Q: The site on this target, a DUF5983 family protein from Enterobacterales, has a lone tryptophan among several arginines. How does an 83-residue minibinder meet it?

Target: MEKISGIVCSTAHFTIEDNERLSWLCDSDNGPKIDWIHNTGYGYLIQLNAYRYPSIAFREWGVSREFRWFIVTMMRREKLNIINFDKDAECIDGFAVFDW

Starting binder: SESLAERFLSAVREASRQGELEEELRRLESLADELARDAARNGGRVSGESLADVAMQAEALVPPSYPEGDPVLDVLADAVRRQ

The predicted pose of the binder on its target:
């Protein structure tokens, strides 16, 4: 048995440009089809422990500094394996919020 | 012939001339020491595990308000690309 930990939080923690990038990363027809980022229809579920260098990958893919900083800070603070970004979830205090 | 630790430390010191990284500078310099120690244990090469840990910590130490810290992160990204 392997236990995993994760959180659910708002898609408002990333920009509309970040959303376009995430959508492309998940696109089976026109994108690289990254297998640790999943489009759920209401946001994205990201398996942060599936790749050794997730922050570097996001940087190379051109996601915003705010999004990378959010992810890394939450990973270190909460020791997470998964973040589920859900458009209907609440925002986390202390981080940027984008209206899109 | 410059080691990863030396390139990282050089980038940290260049970024520190902005003044707002003084506490972050100390923490980043500690990460440079960690890279050097890991390389010494592994025949002059930083292990993938240590590089991953340092990359996560460095990203957290260079907040969005300091784009001048990007060269510090670029050194680590380049090291990952070379693996």
């Amino acid at each position: 048995m392997e236990k995993i930990s994760g959180i659910v939080c708002s898609t408002a923690h990333f920009t509309i440009e970040d959303n376009e990038r995430l959508s492309w990363l998940c696109d089976s027809d026109n994108g690289p089809k990254i297998d640790w980022i999943h489009n759920t229809g209401y946001g994205y579920l990201i398996q942060l422990n599936a790749y050794r260098y997730p922050s570097i990958a996001f940087r190379e893919w051109g996601v915003s500094r705010e999004f990378r900083w959010f992810i890394v800070t939450m990973m270190r603070r909460e020791k997470l394996n998964i973040i589920n970004f859900d458009k209907d979830a609440e925002c986390i205090d202390g981080f940027a919020v984008f209206d899109w | 012939s410059e080691s990863l630790a030396e390139r990282f430390l050089s980038a940290v010191r260049e970024a520190s001339r902005q003044g707002e990284l003084e506490e972050e500078l100390r923490r980043l310099e500690s990460l440079a020491d960690e890279l050097a120690r890991d390389a010494a244990r592994n025949g002059g090469r930083v292990s993938g595990e240590s590089l991953a840990d340092v990359a996560m910590q460095a990203e957290a130490l260079v907040p969005p308000s300091y784009p001048e810290g990007d060269p510090v992160l670029d050194v680590l990204a380049d090291a990952v690309r070379r693996q």

A: Every structure and binding effect here is a computed estimate, and only experiments could confirm it. The target's Trp69 sits on a mostly helical surface with Ile56, Val72 and arginines such as Arg59, Arg65 and Arg68, while Arg52 and Tyr53 lie in a loop. The binder meets this surface with its third and fourth helices and the loop between them. Each mutant carries swaps in the binder and is compared with the parent, the best design so far.

Q: What does Y66D do?

A: Predicted binding is reduced. The binder's loop residue Tyr66 hydrogen-bonds to the target's Arg65 through its backbone, and aspartate keeps that bond. The contacts don't explain the loss.

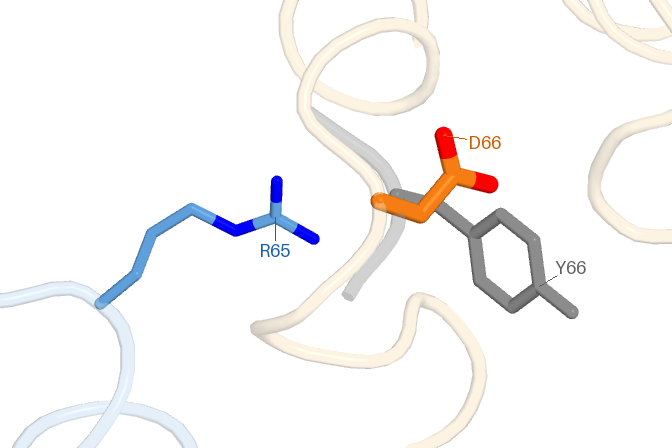
Y66D beside the target's Arg65, with the old side chain gray, the new one orange and target residues blue. Only one of the repeated predictions is pictured each time, with dashes for its possible hydrogen bonds; the discussion ignores those that don't recur across predictions.

Q: And L73Y, in the fourth helix?

A: It is a poorer predicted binder. Leu73 packs against the target's Arg59, whereas the tyrosine mutant has no reliably modelled placement. The rigid ring may fit badly where leucine rests against the arginine.

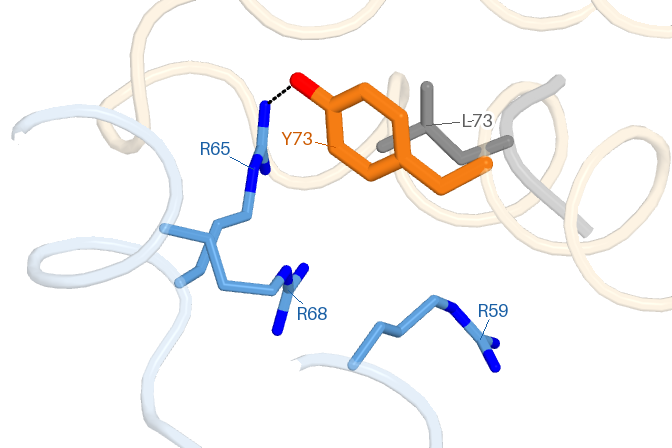
L73Y with the target's Arg59, Arg65 and Arg68.

Q: What about M56R, in the third helix?

A: Predicted binding is greatly reduced. Met56 lies against the target's Val72 and Met75, and with arginine the complex becomes uncertain. A positive charge is probably hard to accommodate beside those nonpolar side chains.

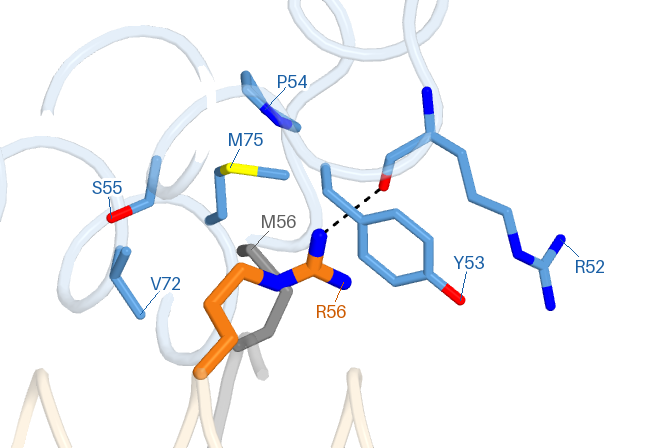
M56R with target residues including Tyr53, Val72 and Met75.

Q: How does its neighbor A55K fare?

A: This mutant is a much poorer predicted binder. Ala55 touches the target's Ile56, and no dependable arrangement emerges with lysine. An isoleucine offers nothing to compensate a charge, which may be the trouble.

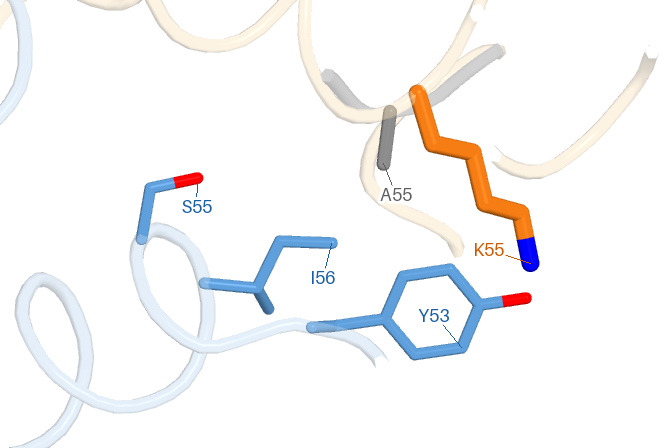
A55K with the target's Tyr53, Ser55 and Ile56.

Q: What happens with A60Y?

A: Predicted binding is improved. Ala60, in the third helix, makes only a backbone hydrogen bond to the target's Trp69. Tyrosine keeps it and also packs against the target's Val72, Thr73 and Arg76, so the ring plausibly covers surface that alanine leaves open.

Contacts shift farther along the helix too. The binder's Glu49 replaces Gly48 as backbone partner of the target's Tyr53, Met56 reaches that tyrosine and Pro54, and Leu51 loses touch with it. This mutant becomes the parent.

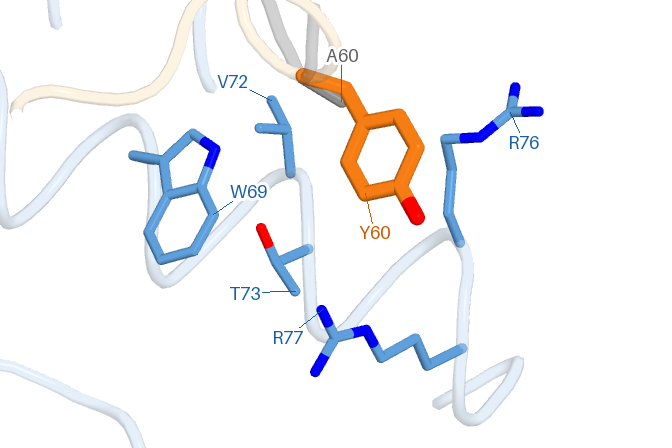
A60Y with the target's Trp69, Val72, Thr73 and Arg76.

Q: What does P63D do to that parent?

A: It leaves predicted binding sharply reduced. The binder's Pro63 rests on the target's Trp69, and the aspartate mutant cannot be placed with confidence. Proline stiffens a loop and suits an aromatic face, and aspartate likely gives up both advantages.

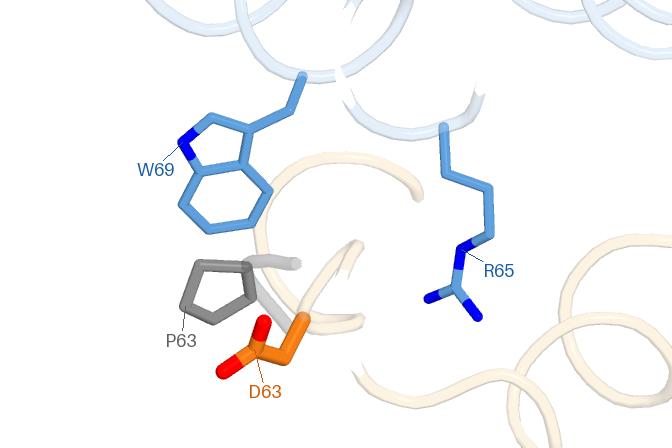
P63D with the target's Arg65 and Trp69.

Q: How about A55T, Q57R and A77L together?

A: They make a poorer predicted binder. Thr55 packs on the target's Ile56, which alanine only grazes in this parent, and Leu77 contacts the target's Arg59 as alanine does. Arg57, however, puts a positive charge near the target's Arg76, and the binder's Glu59 stops packing against Arg68. Repulsion is a reasonable suspect, but no swap can be singled out.

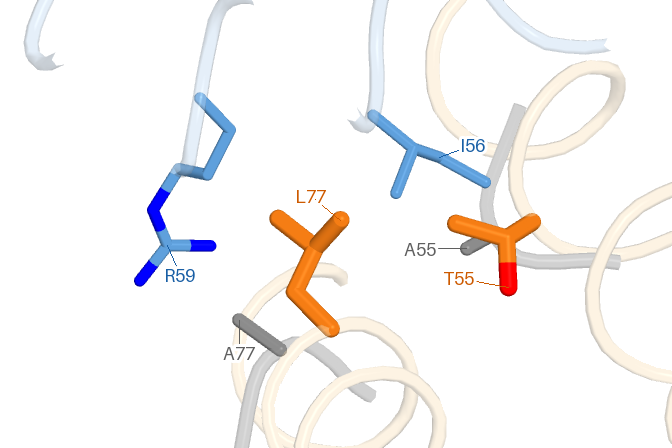
A77L and A55T with the target's Ile56 and Arg59.

Q: What about L73D?

A: Predicted binding is heavily reduced. In this parent Leu73 leans on the target's Arg65, and aspartate leaves the binder's position unresolved. An acid might seem to suit an arginine, but together with the tyrosine result this suggests a need for moderately sized nonpolar packing.

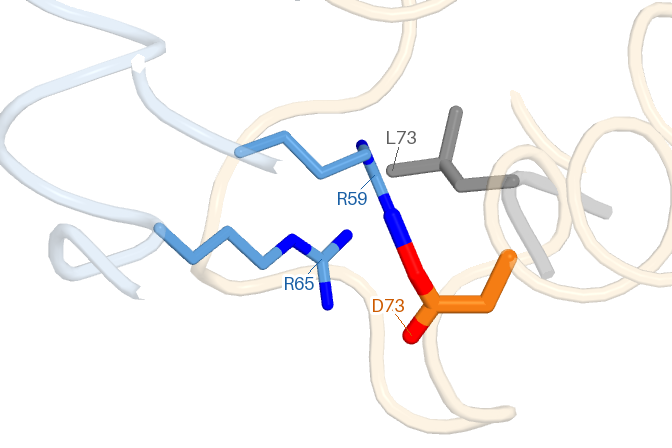
L73D with the target's Arg59 and Arg65.

Q: And A52K, in the third helix?

A: The result is a better predicted binder. Like alanine, lysine packs against the target's Tyr53, and its long carbon chain can lie along a ring. The binder's Asp53 also gains a salt bridge to the target's Arg52 and a hydrogen bond to Tyr53, while Met56 loses contact with Pro54. Part of the benefit may therefore be indirect. Lys52 joins Tyr60 in the parent.

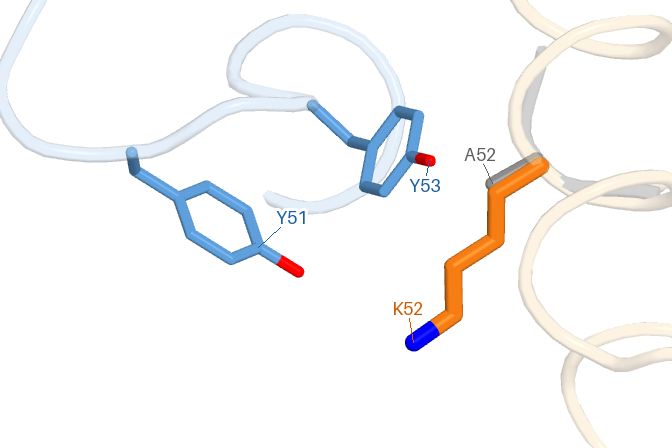
A52K with the target's Tyr51 and Tyr53.

Q: What does M56Q do?

A: Predicted binding is essentially unchanged. Glutamine gives up methionine's contacts with the target's Val72 and Met75, keeps Tyr53, touches Ile56 and hydrogen-bonds to Ser55 and the Arg52 backbone. The binder's Glu59 trades a hydrogen bond with the target's Ser55 for a salt bridge with Arg59, and Asp53 loses its new bonds. Gains and losses seem to cancel, so the parent keeps methionine.

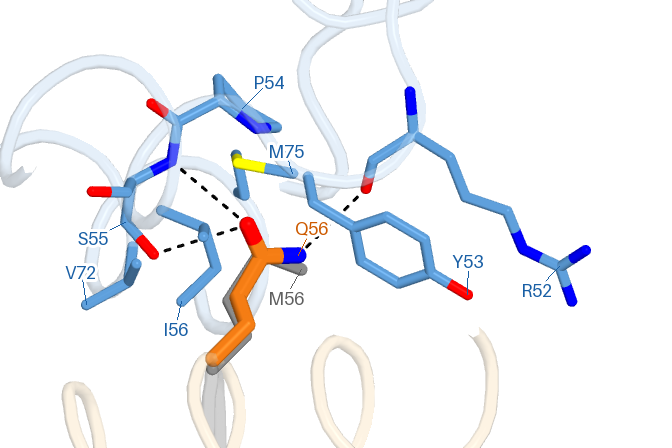
M56Q with target residues including Arg52, Tyr53, Ser55 and Val72.

Q: What if A55L, M56Q and V62M come together?

A: Predicted binding is improved. Leu55 packs against the target's Ile56, and the binder's Lys52 now reaches it too. Gln56 touches the target's Tyr53 and hydrogen-bonds to Ser55, in place of Glu59. In the binder's loop, Met62 keeps valine's backbone bond to the target's Arg65, and Tyr66 regains its own.

Since M56Q alone makes little difference, the gain probably involves the other swaps or the combination. Leucine against isoleucine is an appealing explanation, but it is not isolated. All three swaps carry forward.

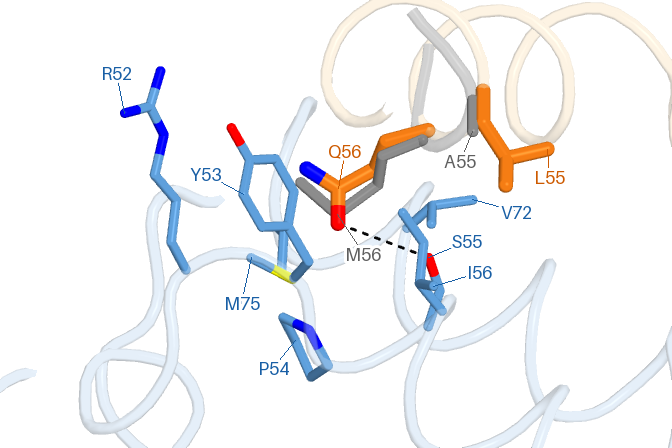
M56Q and A55L with target residues including Tyr53, Ser55 and Ile56.

Q: How does the conservative swap E59D fare?

A: Predicted binding is reduced. The binder's Glu59 packs on the target's Val72 and Arg68 and forms a salt bridge with the latter. The shorter aspartate pairs with the target's Arg59 instead, and the binder's Asp74 loses its bridge to that arginine. The binder's Tyr66 and Asp70 also lose some contact with Arg65. Reach appears to matter as well as charge.

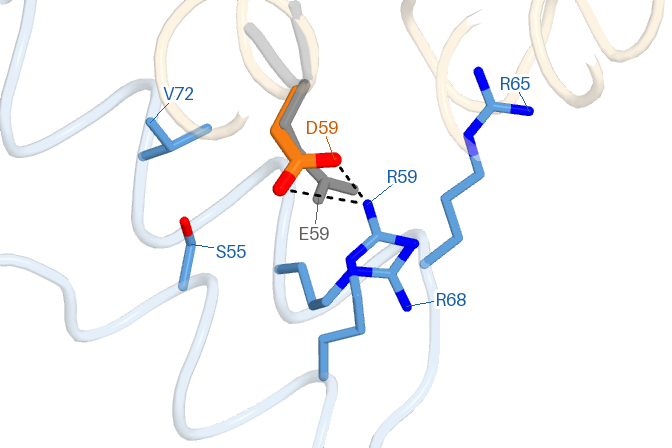
E59D with the target's Arg59, Arg65, Arg68 and Val72.

Q: What about going back with Y60A?

A: That gives a poorer predicted binder. Alanine keeps the backbone bond to the target's Trp69 and still touches Val72 and Arg76, but Thr73 is out of reach, and the binder's Glu59 comes off Val72. This supports the idea that the ring supplies useful packing.

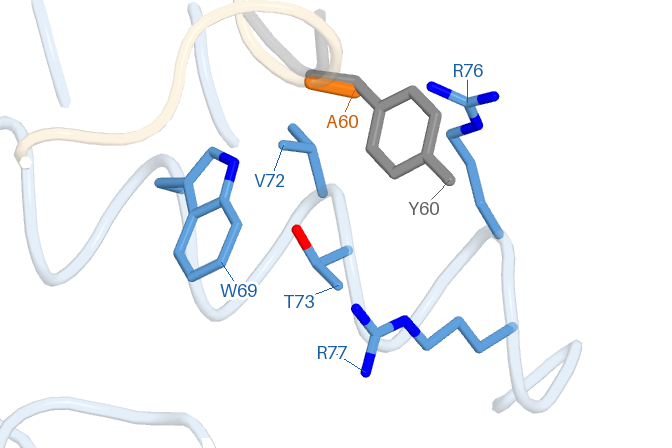
Y60A with the target's Trp69, Val72, Thr73 and Arg76.

Q: And E59Y, Y60F and G69T together?

A: Predicted binding is greatly reduced, and the modelled placement is unreliable. The swaps remove the acid that pairs with the target's Arg68, strip the hydroxyl from the binder's Tyr60, and enlarge a fourth-helix glycine that just brushes the target's Arg65. Any could contribute, so this says little about phenylalanine alone.

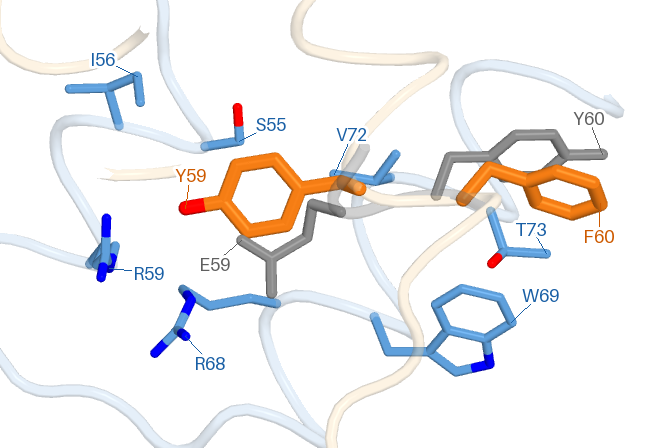
E59Y and Y60F with target residues including Arg68, Trp69, Val72 and Thr73.

Q: What do P63D, G69L and D70Y do?

A: They produce a far poorer predicted binder, without a trustworthy docked structure. In the parent, Pro63 lies on the target's Trp69 and bonds through its backbone to Arg65, the arginine that the binder's Asp70 bridges and Gly69 skims. P63D is damaging alone in an earlier parent and might be enough here, leaving the other swaps' effects unknown.

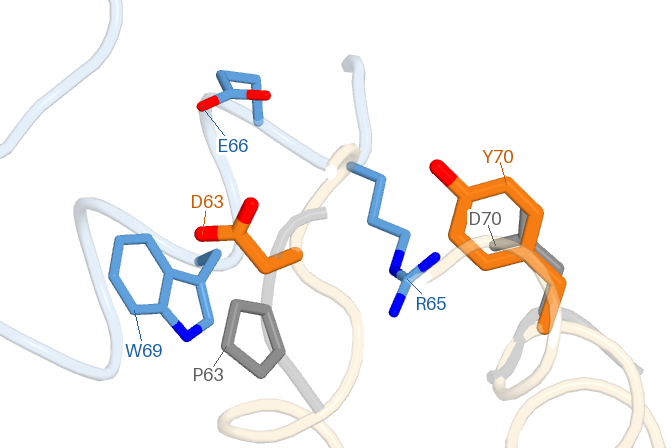
P63D and D70Y, laid onto the parent's pose, with the target's Arg65, Glu66 and Trp69.

Q: How about Y60S?

A: Predicted binding is strongly reduced. Serine keeps the backbone bond to the target's Trp69, touches Val72 and hydrogen-bonds to Arg76, but tyrosine's packing on Thr73 and Arg76 disappears. The binder's Glu59 again leaves Val72. A hydrogen bond apparently cannot replace the ring.

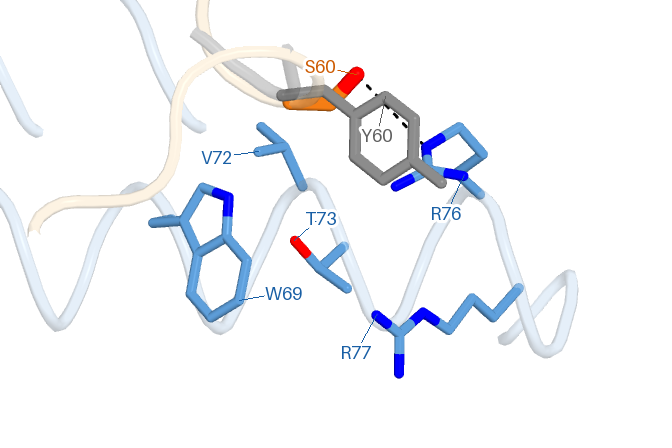
Y60S with the target's Trp69, Val72, Thr73 and Arg76.

Q: And Y60D?

A: It makes a much poorer predicted binder. Aspartate retains the bond to the target's Trp69 and touches Val72 and Arg76, adding a salt bridge to Arg76 and a hydrogen bond to Thr73. Yet the binder's Gln56 stops packing on Tyr53, and Glu59 on Val72. Serine and aspartate both fare worse than alanine, perhaps because small polar groups are costly to bury here and support a helix less well.

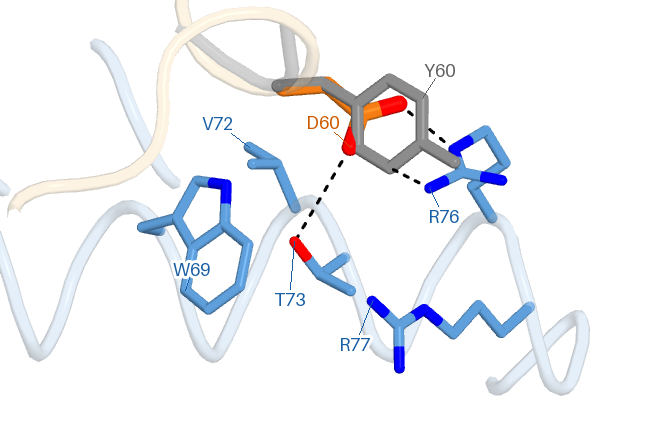
Y60D with the target's Trp69, Val72, Thr73 and Arg76.

Q: Which design comes out best?

A: The one carrying A52K, A55L, M56Q, A60Y and V62M. Its predicted binding is greatly improved over the start, and its interface is modelled with confidence.

Final binder: SESLAERFLSAVREASRQGELEEELRRLESLADELARDAARNGGRVSGESLKDVLQQAEYLMPPSYPEGDPVLDVLADAVRRQ

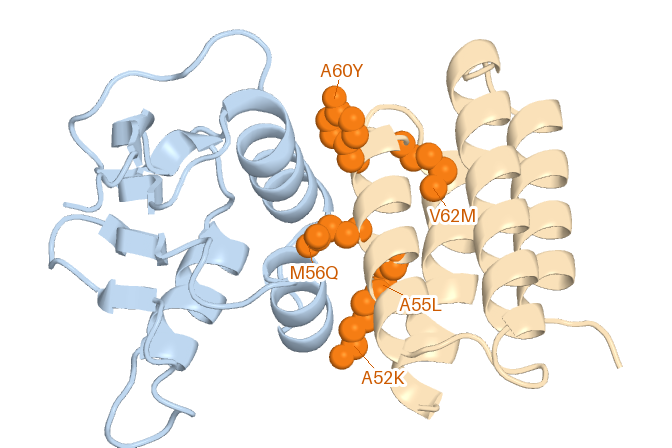
The whole final complex, with the target pale blue, the binder pale orange and side chains that differ from the start as orange spheres.

Q: What does this target want from a binder?

A: The predictions favor tyrosine at binder position 60, covering the target's Val72, Thr73 and Arg76, and proline at 63, which lies on Trp69 alongside Pro64. Near the target's Tyr53 and Ile56 they favor lysine at 52 and, less certainly, leucine at 55, with an uncharged methionine or glutamine at 56.

Among the arginines, they favor glutamate at binder position 59, long enough to reach the target's Arg68, along with Leu73 and Tyr66 left in place. The binder's Asp53, Asp70 and Asp74 pair with the target's Arg52, Arg65 and Arg59 respectively, though none is tested alone.

They disfavor positive charges at binder positions 55 and 56, small polar residues at 60 and tyrosine at 73. Despite all the target's arginines, adding acids is no shortcut: aspartate at 60, 63, 66 or 73 reduces predicted binding.